# Fitting an antibody to a helical site on an enzyme IIB component

How can an antibody cover a surface where oily side chains lie among charged and polar ones? Burying hydrocarbon is generally favorable, whereas a polar group stripped of water needs a new partner. That is the problem posed by this largely helical site on fructose-like phosphotransferase enzyme IIB component 1, from Bacillota. All structures and binding outcomes here are computed, not measured.

The target sequence: MSKKIVGICACPVGIAHTYMAADAIEAAAKKLGYKSKVETQGSTGIEEKLSAKDLEEADLVIIATAVKLQEEDRLNGFEDKTVRVTLKDAITKSKEIIEENI

The starting antibody Fv: VH: EVQLVQSGAEVKKPGASVKVSCKASGYIFISYMIHWVRQAPGQGLEWIGGISPLIDLIVYRRKFQGRVTMTADTSTSTVYMELSSLRSEDTAVYYCAREANNFAYDVWGQGTLVTVSS VL: DVQVTQSPSSLSASVGDRVTITCRSSQSAYSTLGMDLLSWYLHKPGKAPQLLIYEASKLESGVPDRFSGSGSGTDFTLTISSLQPEDFATYYCMQVHGLTYTFGQGTKVEIK

Co-folded model of the target and the binder:
């Protein structure tokens, strides 16, 4: 059964950076043969919002943020499979982040 | 009004460096990447690289890696591009451009002519 | 490496003609975000480039609706439905793939 990566990318000031990070995580997951879903939080709100089921089913949760996440209490209980990284690292190093933490 | 205003034309000798400035106004400076694009005489547009002040991300086209340095000064809302070890083929008009959140360049500077000649 | 090729390299046309320019990439422009990261620009000598189309088919604000974009993946088309005098220029597509921004070589549209 294929493993699943989920992510949350947040940068309320620079929306393009959240999309760059989200795209990088999803592209890395695809290249590695994993399923993925990545939420973005920006000035327009939350997109592709992760459900409780998404978090439960995930083998890895990647949090890539420059700011405090909206609705962060959803992540309570998932700490053991969560990695927190910068937006810059998500954009440039997502494959390595996934390989090292899954 | 969103504007990008560039520094004036430069004449340089081979082997020198040039530093072109791009001053932004009319928007939240750190919220957008600024890219540099050039056009040599008789040639098309060529991407050089881009910088995000917010997340300290700098991306260079591989061809320019090692010769280009991009910096930002948030206190003056200004991006700089420095190109070193200049050659005659670096003669071009250099543009800065803002990347909109749709990944396209929606605002451009007026261009800066850099001439490299003996 | 991403290679982006426009066709034709130049063309001659008259005011009122329908003009079609193609852009072909060695890598798909379709991102995992569900959109094609391809844009079209107009460039005249002595002026800055001007954005016409973003996300392959979306018209930039203030751009006349005689301009349209279509296509997906690796093949894209810019269409000018009825060429106007101000449309004689060089046109560029640009693709974003990962952290790489690549322009096509350009298509010069000249008066016939």
């Amino acid at each position: 059964m294929s493993k699943k990566i989920v992510g949350i990318c947040a940068c309320p000031v620079g929306i393009a950076h959240t999309y760059m990070a989200a795209d990088a995580i999803e592209a890395a997951a695809k290249k590695l043969g994993y399923k993925s879903k990545v939420e973005t939080q920006g000035s327009t709100g939350i997109e592709e919002k992760l459900s409780a089921k998404d978090l439960e089913e995930a083998d890895l949760v990647i949090i890539a943020t420059a700011v405090k996440l909206q609705e962060e209490d959803r992540l309570n209980g998932f700490e053991d499979k969560t990695v927190r990284v910068t937006l810059k690292d998500a954009i440039t190093k997502s494959k390595e982040i996934i390989e090292e933490n899954i | 009004e969103v504007q990008l205003v560039q520094s004036g034309a430069e004449v340089k000798k081979p082997g020198a460096s040039v530093k072109v400035s791009c001053k932004a106004s009319g928007y939240i400076f750190i919220s957008y990447m600024i890219h540099w694009v050039r056009q040599a005489p008789g040639q098309g547009l060529e991407w050089i690289g881009g910088i995000s002040p917010l997340i300290d991300l700098i991306v260079y086209r591989r061809k320019f890696q090692g010769r280009v340095t991009m910096t930002a000064d948030t206190s003056t809302s200004t991006v700089y591009m420095e190109l070193s070890s200049l050659r005659s083929e670096d003669t071009a008009v250099y543009y800065c451009a803002r990347e909109a959140n749709n990944f396209a360049y929606d605002v451009w500077g007026q261009g800066t002519l850099v001439t490299v000649s003996s | 490496d991403v290679q982006v090729t426009q066709s034709p390299s130049s063309l001659s046309a008259s005011v009122g003609d329908r003009v079609t320019i193609t852009c072909r990439s060695s890598q798909s422009a379709y991102s995992t975000l569900g959109m094609d990261l391809l844009s079209w620009y107009l460039h005249k000598p002595g002026k800055a480039p001007q954005l016409l189309i973003y996300e392959a088919s979306k018209l930039e604000s203030g751009v006349p609706d005689r301009f349209s974009g279509s296509g997906s993946g690796t093949d894209f088309t810019l269409t000018i439905s009825s060429l106007q005098p101000e449309d004689f220029a060089t046109y560029y597509c640009m693709q974003v793939h990962g952290l790489t921004y690549t322009f096509g070589q350009g298509t010069k549209v000249e008066i016939k």

Binder residues are marked VH or VL and numbered sequentially along each chain. Each variant is made from, and compared with, the baseline, meaning the best design so far.

## The VH loops around target Ala16 and His17

Is binding tighter or looser after VH A100T? Neither, really, in the prediction. This CDR-H3 alanine has no steady contact with the target, and threonine only grazes target Ala16. Neighboring VH Asn101 gains a contact with target Gly14, but these additions seem too marginal to matter, and alanine stays.

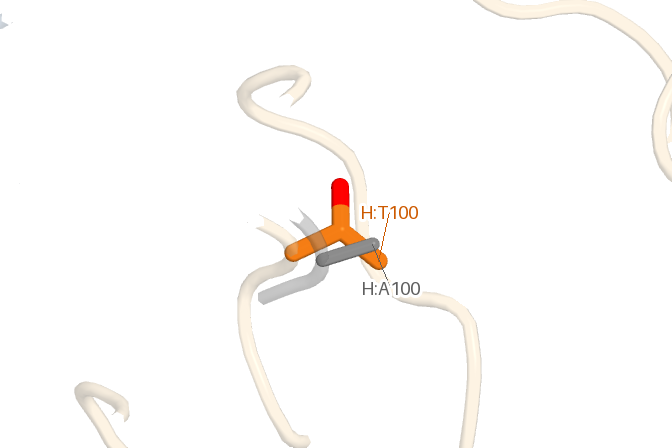
VH A100T, with the old side chain gray and the new one orange; target residues, blue in close-ups, are too distant to be drawn here. Dashes in these pictures mark polar contacts in a single prediction; some don't hold up in repeat predictions, and the text doesn't count them.

Could VH S52D boost affinity for the target? No, it is predicted to reduce it. The CDR-H2 serine rests against target His17 and hydrogen-bonds to it, whereas the aspartate variant cannot be placed reliably. A larger, charged group that normally cannot donate a hydrogen bond may be a poor substitute for the hydroxyl.

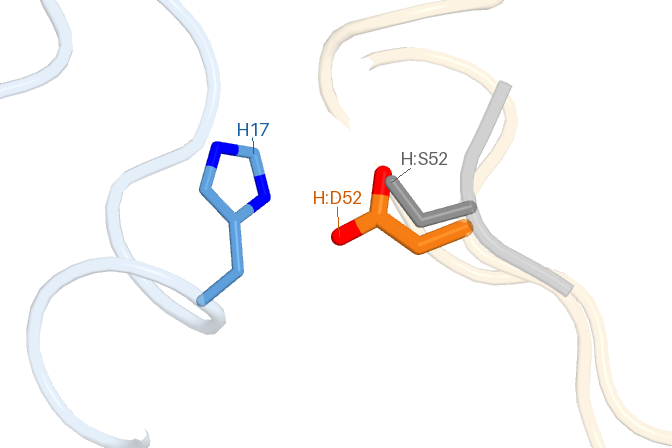
VH S52D beside target His17.

What would you expect from VH I55L? Expect roughly unchanged binding. Isoleucine in CDR-H2 lies against target His17 and Leu87, and leucine keeps both contacts while also reaching target Lys88. The site appears to accept either hydrocarbon shape, and the baseline keeps isoleucine.

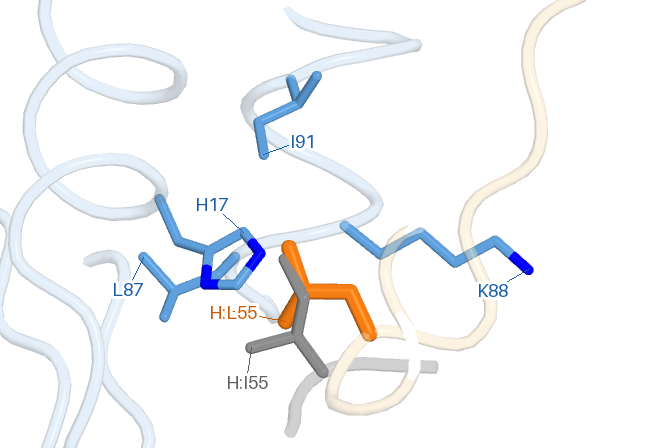
VH I55L with target His17, Leu87, Lys88 and Ile91.

## The loops facing the target's helices

Would the VL S31N variant be preferred over the baseline? Yes, it is predicted to bind better, and it becomes the new baseline. The CDR-L1 serine only brushes target Asp23, while asparagine settles against it. Elsewhere, VL Leu33 gains contact with target Ala22, and VH Asn101 gains a hydrogen bond to the backbone of target Ile15. The longer polar side chain may fill a gap and help seat the loops.

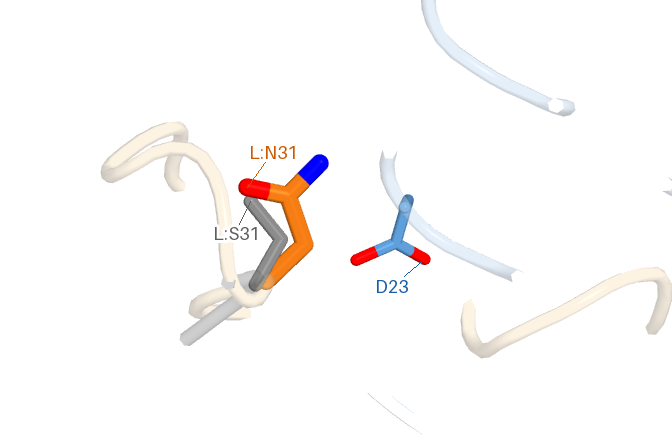
VL S31N beside target Asp23.

Is the VL L99W variant a weaker or stronger partner? Far weaker, by prediction. The CDR-L3 leucine makes a hydrophobic contact with target Ile91, and with tryptophan no dependable bound arrangement emerges. Tryptophan is also hydrophobic, so its bulk and rigid shape are the likelier trouble.

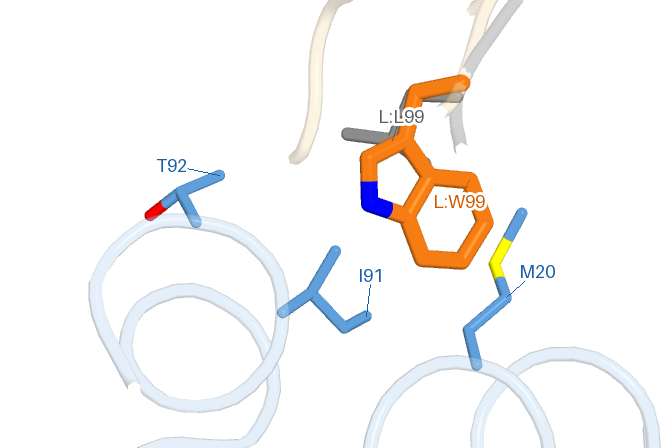
VL L99W with target Met20, Ile91 and Thr92.

Does VH F103V tighten or loosen binding? It loosens it, as modelled. The CDR-H3 phenylalanine spreads across target Ala16, Tyr19 and Met20, while valine holds no steady contact. Valine is probably too short to reach this largely nonpolar helix face.

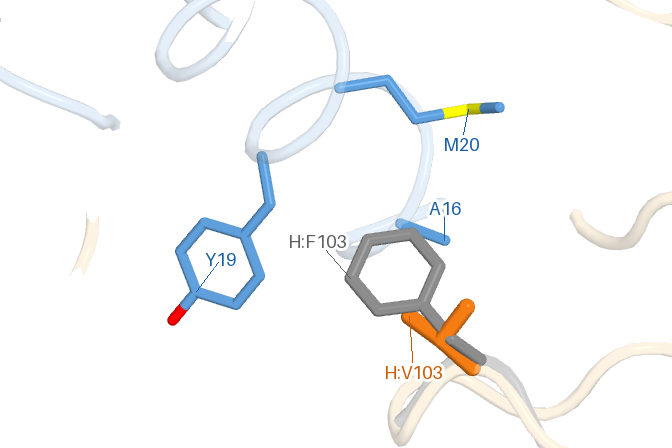
VH F103V with target Ala16, Tyr19 and Met20.

Could VH I55Q improve affinity? No, predicted binding falls sharply. Isoleucine's contacts with target His17 and Leu87 give way to a complex that cannot be modelled with confidence. Since leucine is tolerated here and the similarly sized glutamine is not, the position seems to need nonpolar character more than one exact shape.

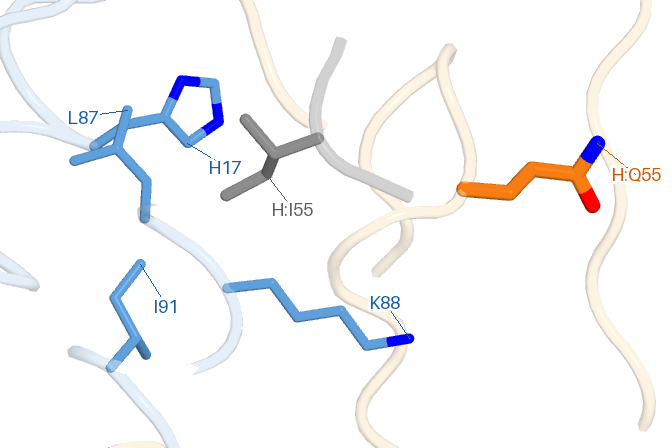
VH I55Q, laid onto the earlier design's pose, with target His17, Leu87, Lys88 and Ile91.

What should happen with VH L57Q? Expect much weaker binding. This CDR-H2 leucine presses against target Ile91, and the glutamine variant has no trustworthy placement. An isoleucine side chain offers an amide no hydrogen-bond partner, so burying glutamine there would probably be costly.

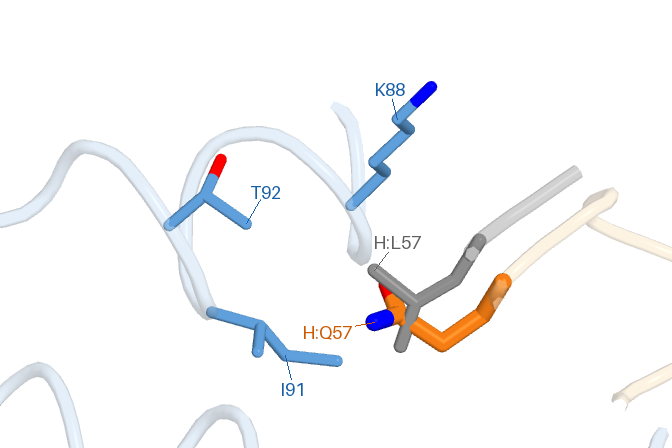
VH L57Q with target Lys88, Ile91 and Thr92.

Would VH L57H be a better choice than the baseline? No, the baseline is predicted to bind far better. Where leucine meets target Ile91, histidine also leaves the bound arrangement uncertain. An amide and a polar ring fare alike, which suggests that this spot needs hydrocarbon.

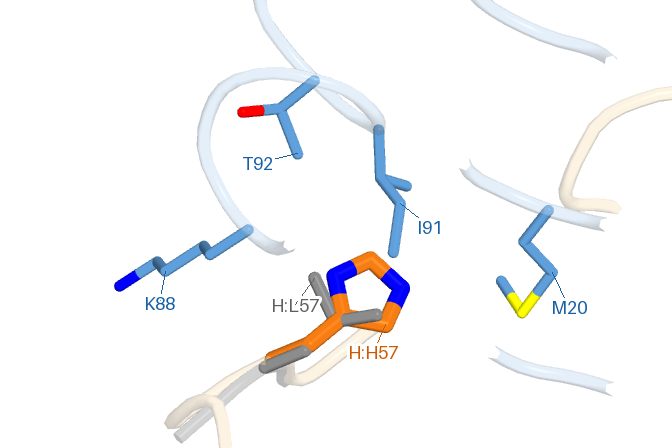
VH L57H with target Met20, Lys88, Ile91 and Thr92.

## Contacts with target Val13, Tyr19, Lys88 and Ile91

Does VH S31V make a weaker or stronger partner? Apparently neither, as computed. Serine and valine both lean on target Val13, a loop residue, from this CDR-H1 position. The added hydrocarbon finds no new partner, which may explain the level result, and serine remains.

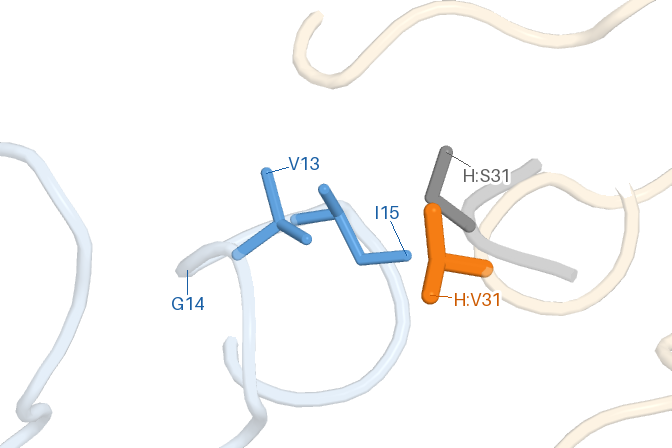
VH S31V with target Val13, Gly14 and Ile15.

Is the grip tighter or looser after VL M35K? Looser, in the prediction. In the baseline, this CDR-L1 methionine lies against target Tyr19, which lysine scarcely reaches. Both side chains are long and flexible, but lysine's charged tip may favor water and draw it away from the ring.

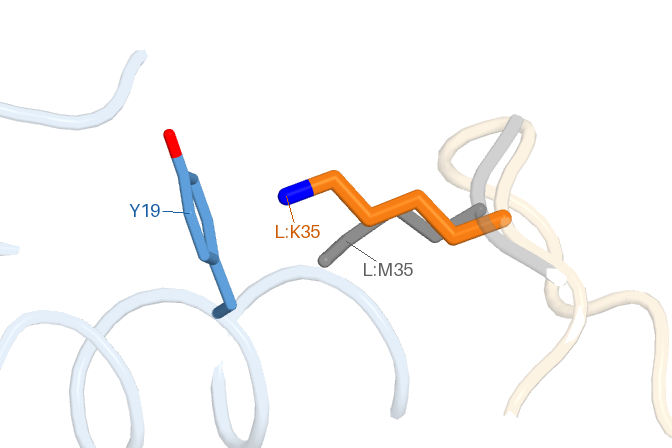
VL M35K beside target Tyr19.

Could VH D56P strengthen binding? No, it is expected to weaken it. The CDR-H2 aspartate uses its backbone to hydrogen-bond with target Lys88, while proline loses that bond and makes only glancing contact. Proline restricts backbone geometry, so it may bend the loop away from the shape this bond requires.

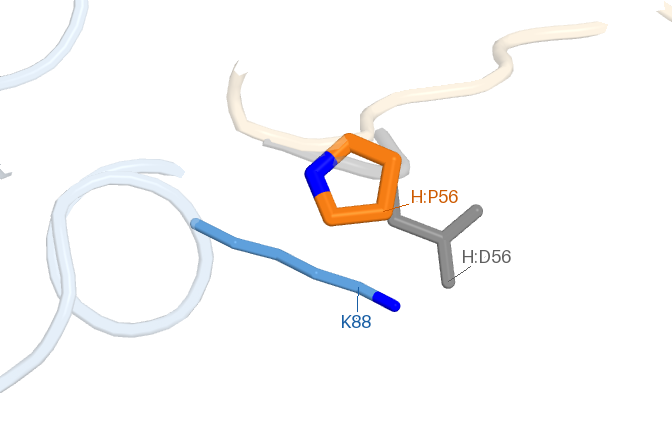
VH D56P beside target Lys88.

What would you expect if VL L99E were applied? Expect far weaker binding. Glutamate still touches target Ile91, as leucine does, and VH Asp56 even gains a salt bridge to target Lys88, but VH Met33 loses its contact with target Met20. That loss and the cost of placing a charge against hydrocarbon probably outweigh the new bridge. Together with the tryptophan result, this suggests that both size and nonpolar character matter here.

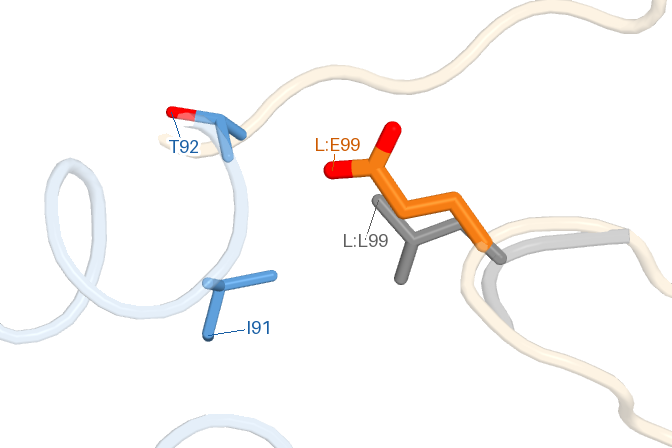
VL L99E with target Ile91 and Thr92.

## Positions in CDR-L1, CDR-H3 and CDR-H2

Would the VL D36Q variant be preferred for engaging the target? Yes, its modelled binding is better, and the replacement joins VL S31N in the baseline. Neither aspartate nor glutamine at this CDR-L1 position touches the target steadily, so the contacts do not explain the gain. One possibility is that removing a negative charge helps a loop that faces target Asp23 and Glu26.

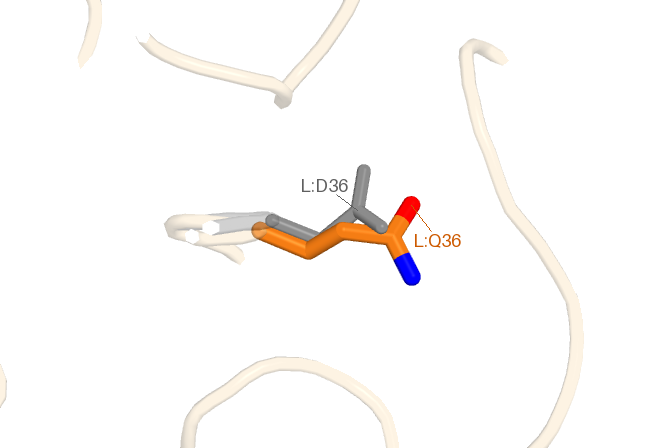
VL D36Q, with no target residue near enough to be drawn.

Is the VH E99L variant a weaker or stronger partner? Stronger, the prediction suggests, and it becomes the baseline. Again the contacts offer no explanation, since neither glutamate nor leucine engages the target steadily from this CDR-H3 position. Trading a charge for hydrocarbon might stabilize the loop or lower the cost of shedding water nearby.

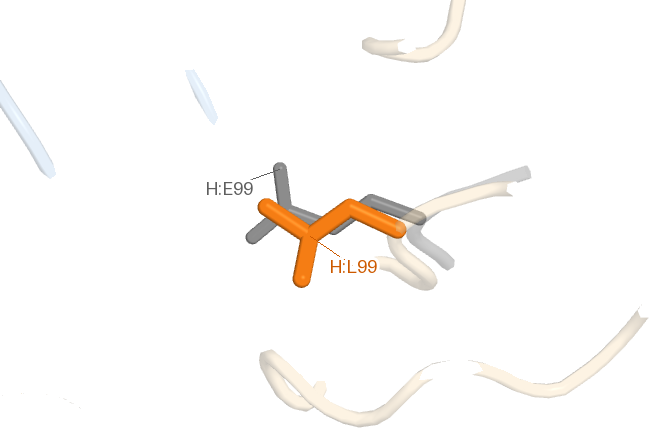
VH E99L, with no target residue within drawing range.

Is binding tighter or looser with VH L54F? Neither, really, as modelled. The CDR-H2 leucine rests on target His17, whereas phenylalanine instead meets target Cys11, Pro12, Val13 and Ala66. The ring seems to exchange one patch for another of similar worth, so leucine stays.

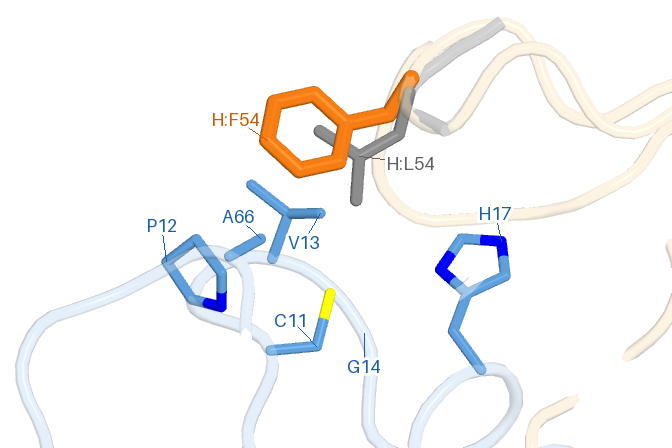
VH L54F with target Cys11, Pro12, Val13, Gly14, His17 and Ala66.

## The whole interface

Which design comes out best? It is the one carrying VL S31N, VL D36Q and VH E99L. It is predicted to bind far better than the start, and its interface is modelled with confidence.

Its sequence: VH: EVQLVQSGAEVKKPGASVKVSCKASGYIFISYMIHWVRQAPGQGLEWIGGISPLIDLIVYRRKFQGRVTMTADTSTSTVYMELSSLRSEDTAVYYCARLANNFAYDVWGQGTLVTVSS VL: DVQVTQSPSSLSASVGDRVTITCRSSQSAYNTLGMQLLSWYLHKPGKAPQLLIYEASKLESGVPDRFSGSGSGTDFTLTISSLQPEDFATYYCMQVHGLTYTFGQGTKVEIK

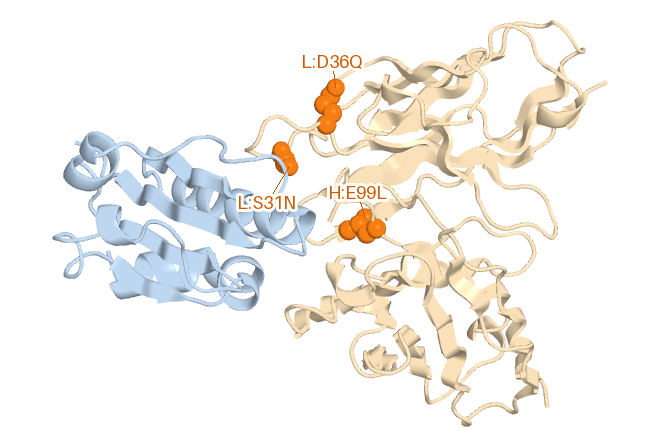
The final complex, with the target pale blue, the binder pale orange and the side chains that differ from the start as orange spheres.

What does this target want from a binder? The predictions favor well-fitted nonpolar side chains against its helices. These are VH Phe103 across target Ala16, Tyr19 and Met20, isoleucine or leucine at VH position 55 against target His17 and Leu87, VH Leu57 and VL Leu99 on target Ile91, and VL Met35 on target Tyr19.

For the polar contacts, they favor a small hydroxyl at VH Ser52 for target His17, a backbone at VH Asp56 that can bond to target Lys88, and the neutral amide of VL Asn31 against target Asp23, which also hydrogen-bonds with VL Thr32. They also prefer glutamine at VL position 36 and leucine at VH position 99 to the original acids, even without direct contact.

The replacements to avoid, on these predictions, put polar or charged groups on the nonpolar contacts, tryptophan at VL position 99, a short side chain at VH position 103, aspartate at VH position 52 or proline at VH position 56. Extra bulk at VH positions 31, 54 and 100 is tolerated but brings no predicted gain.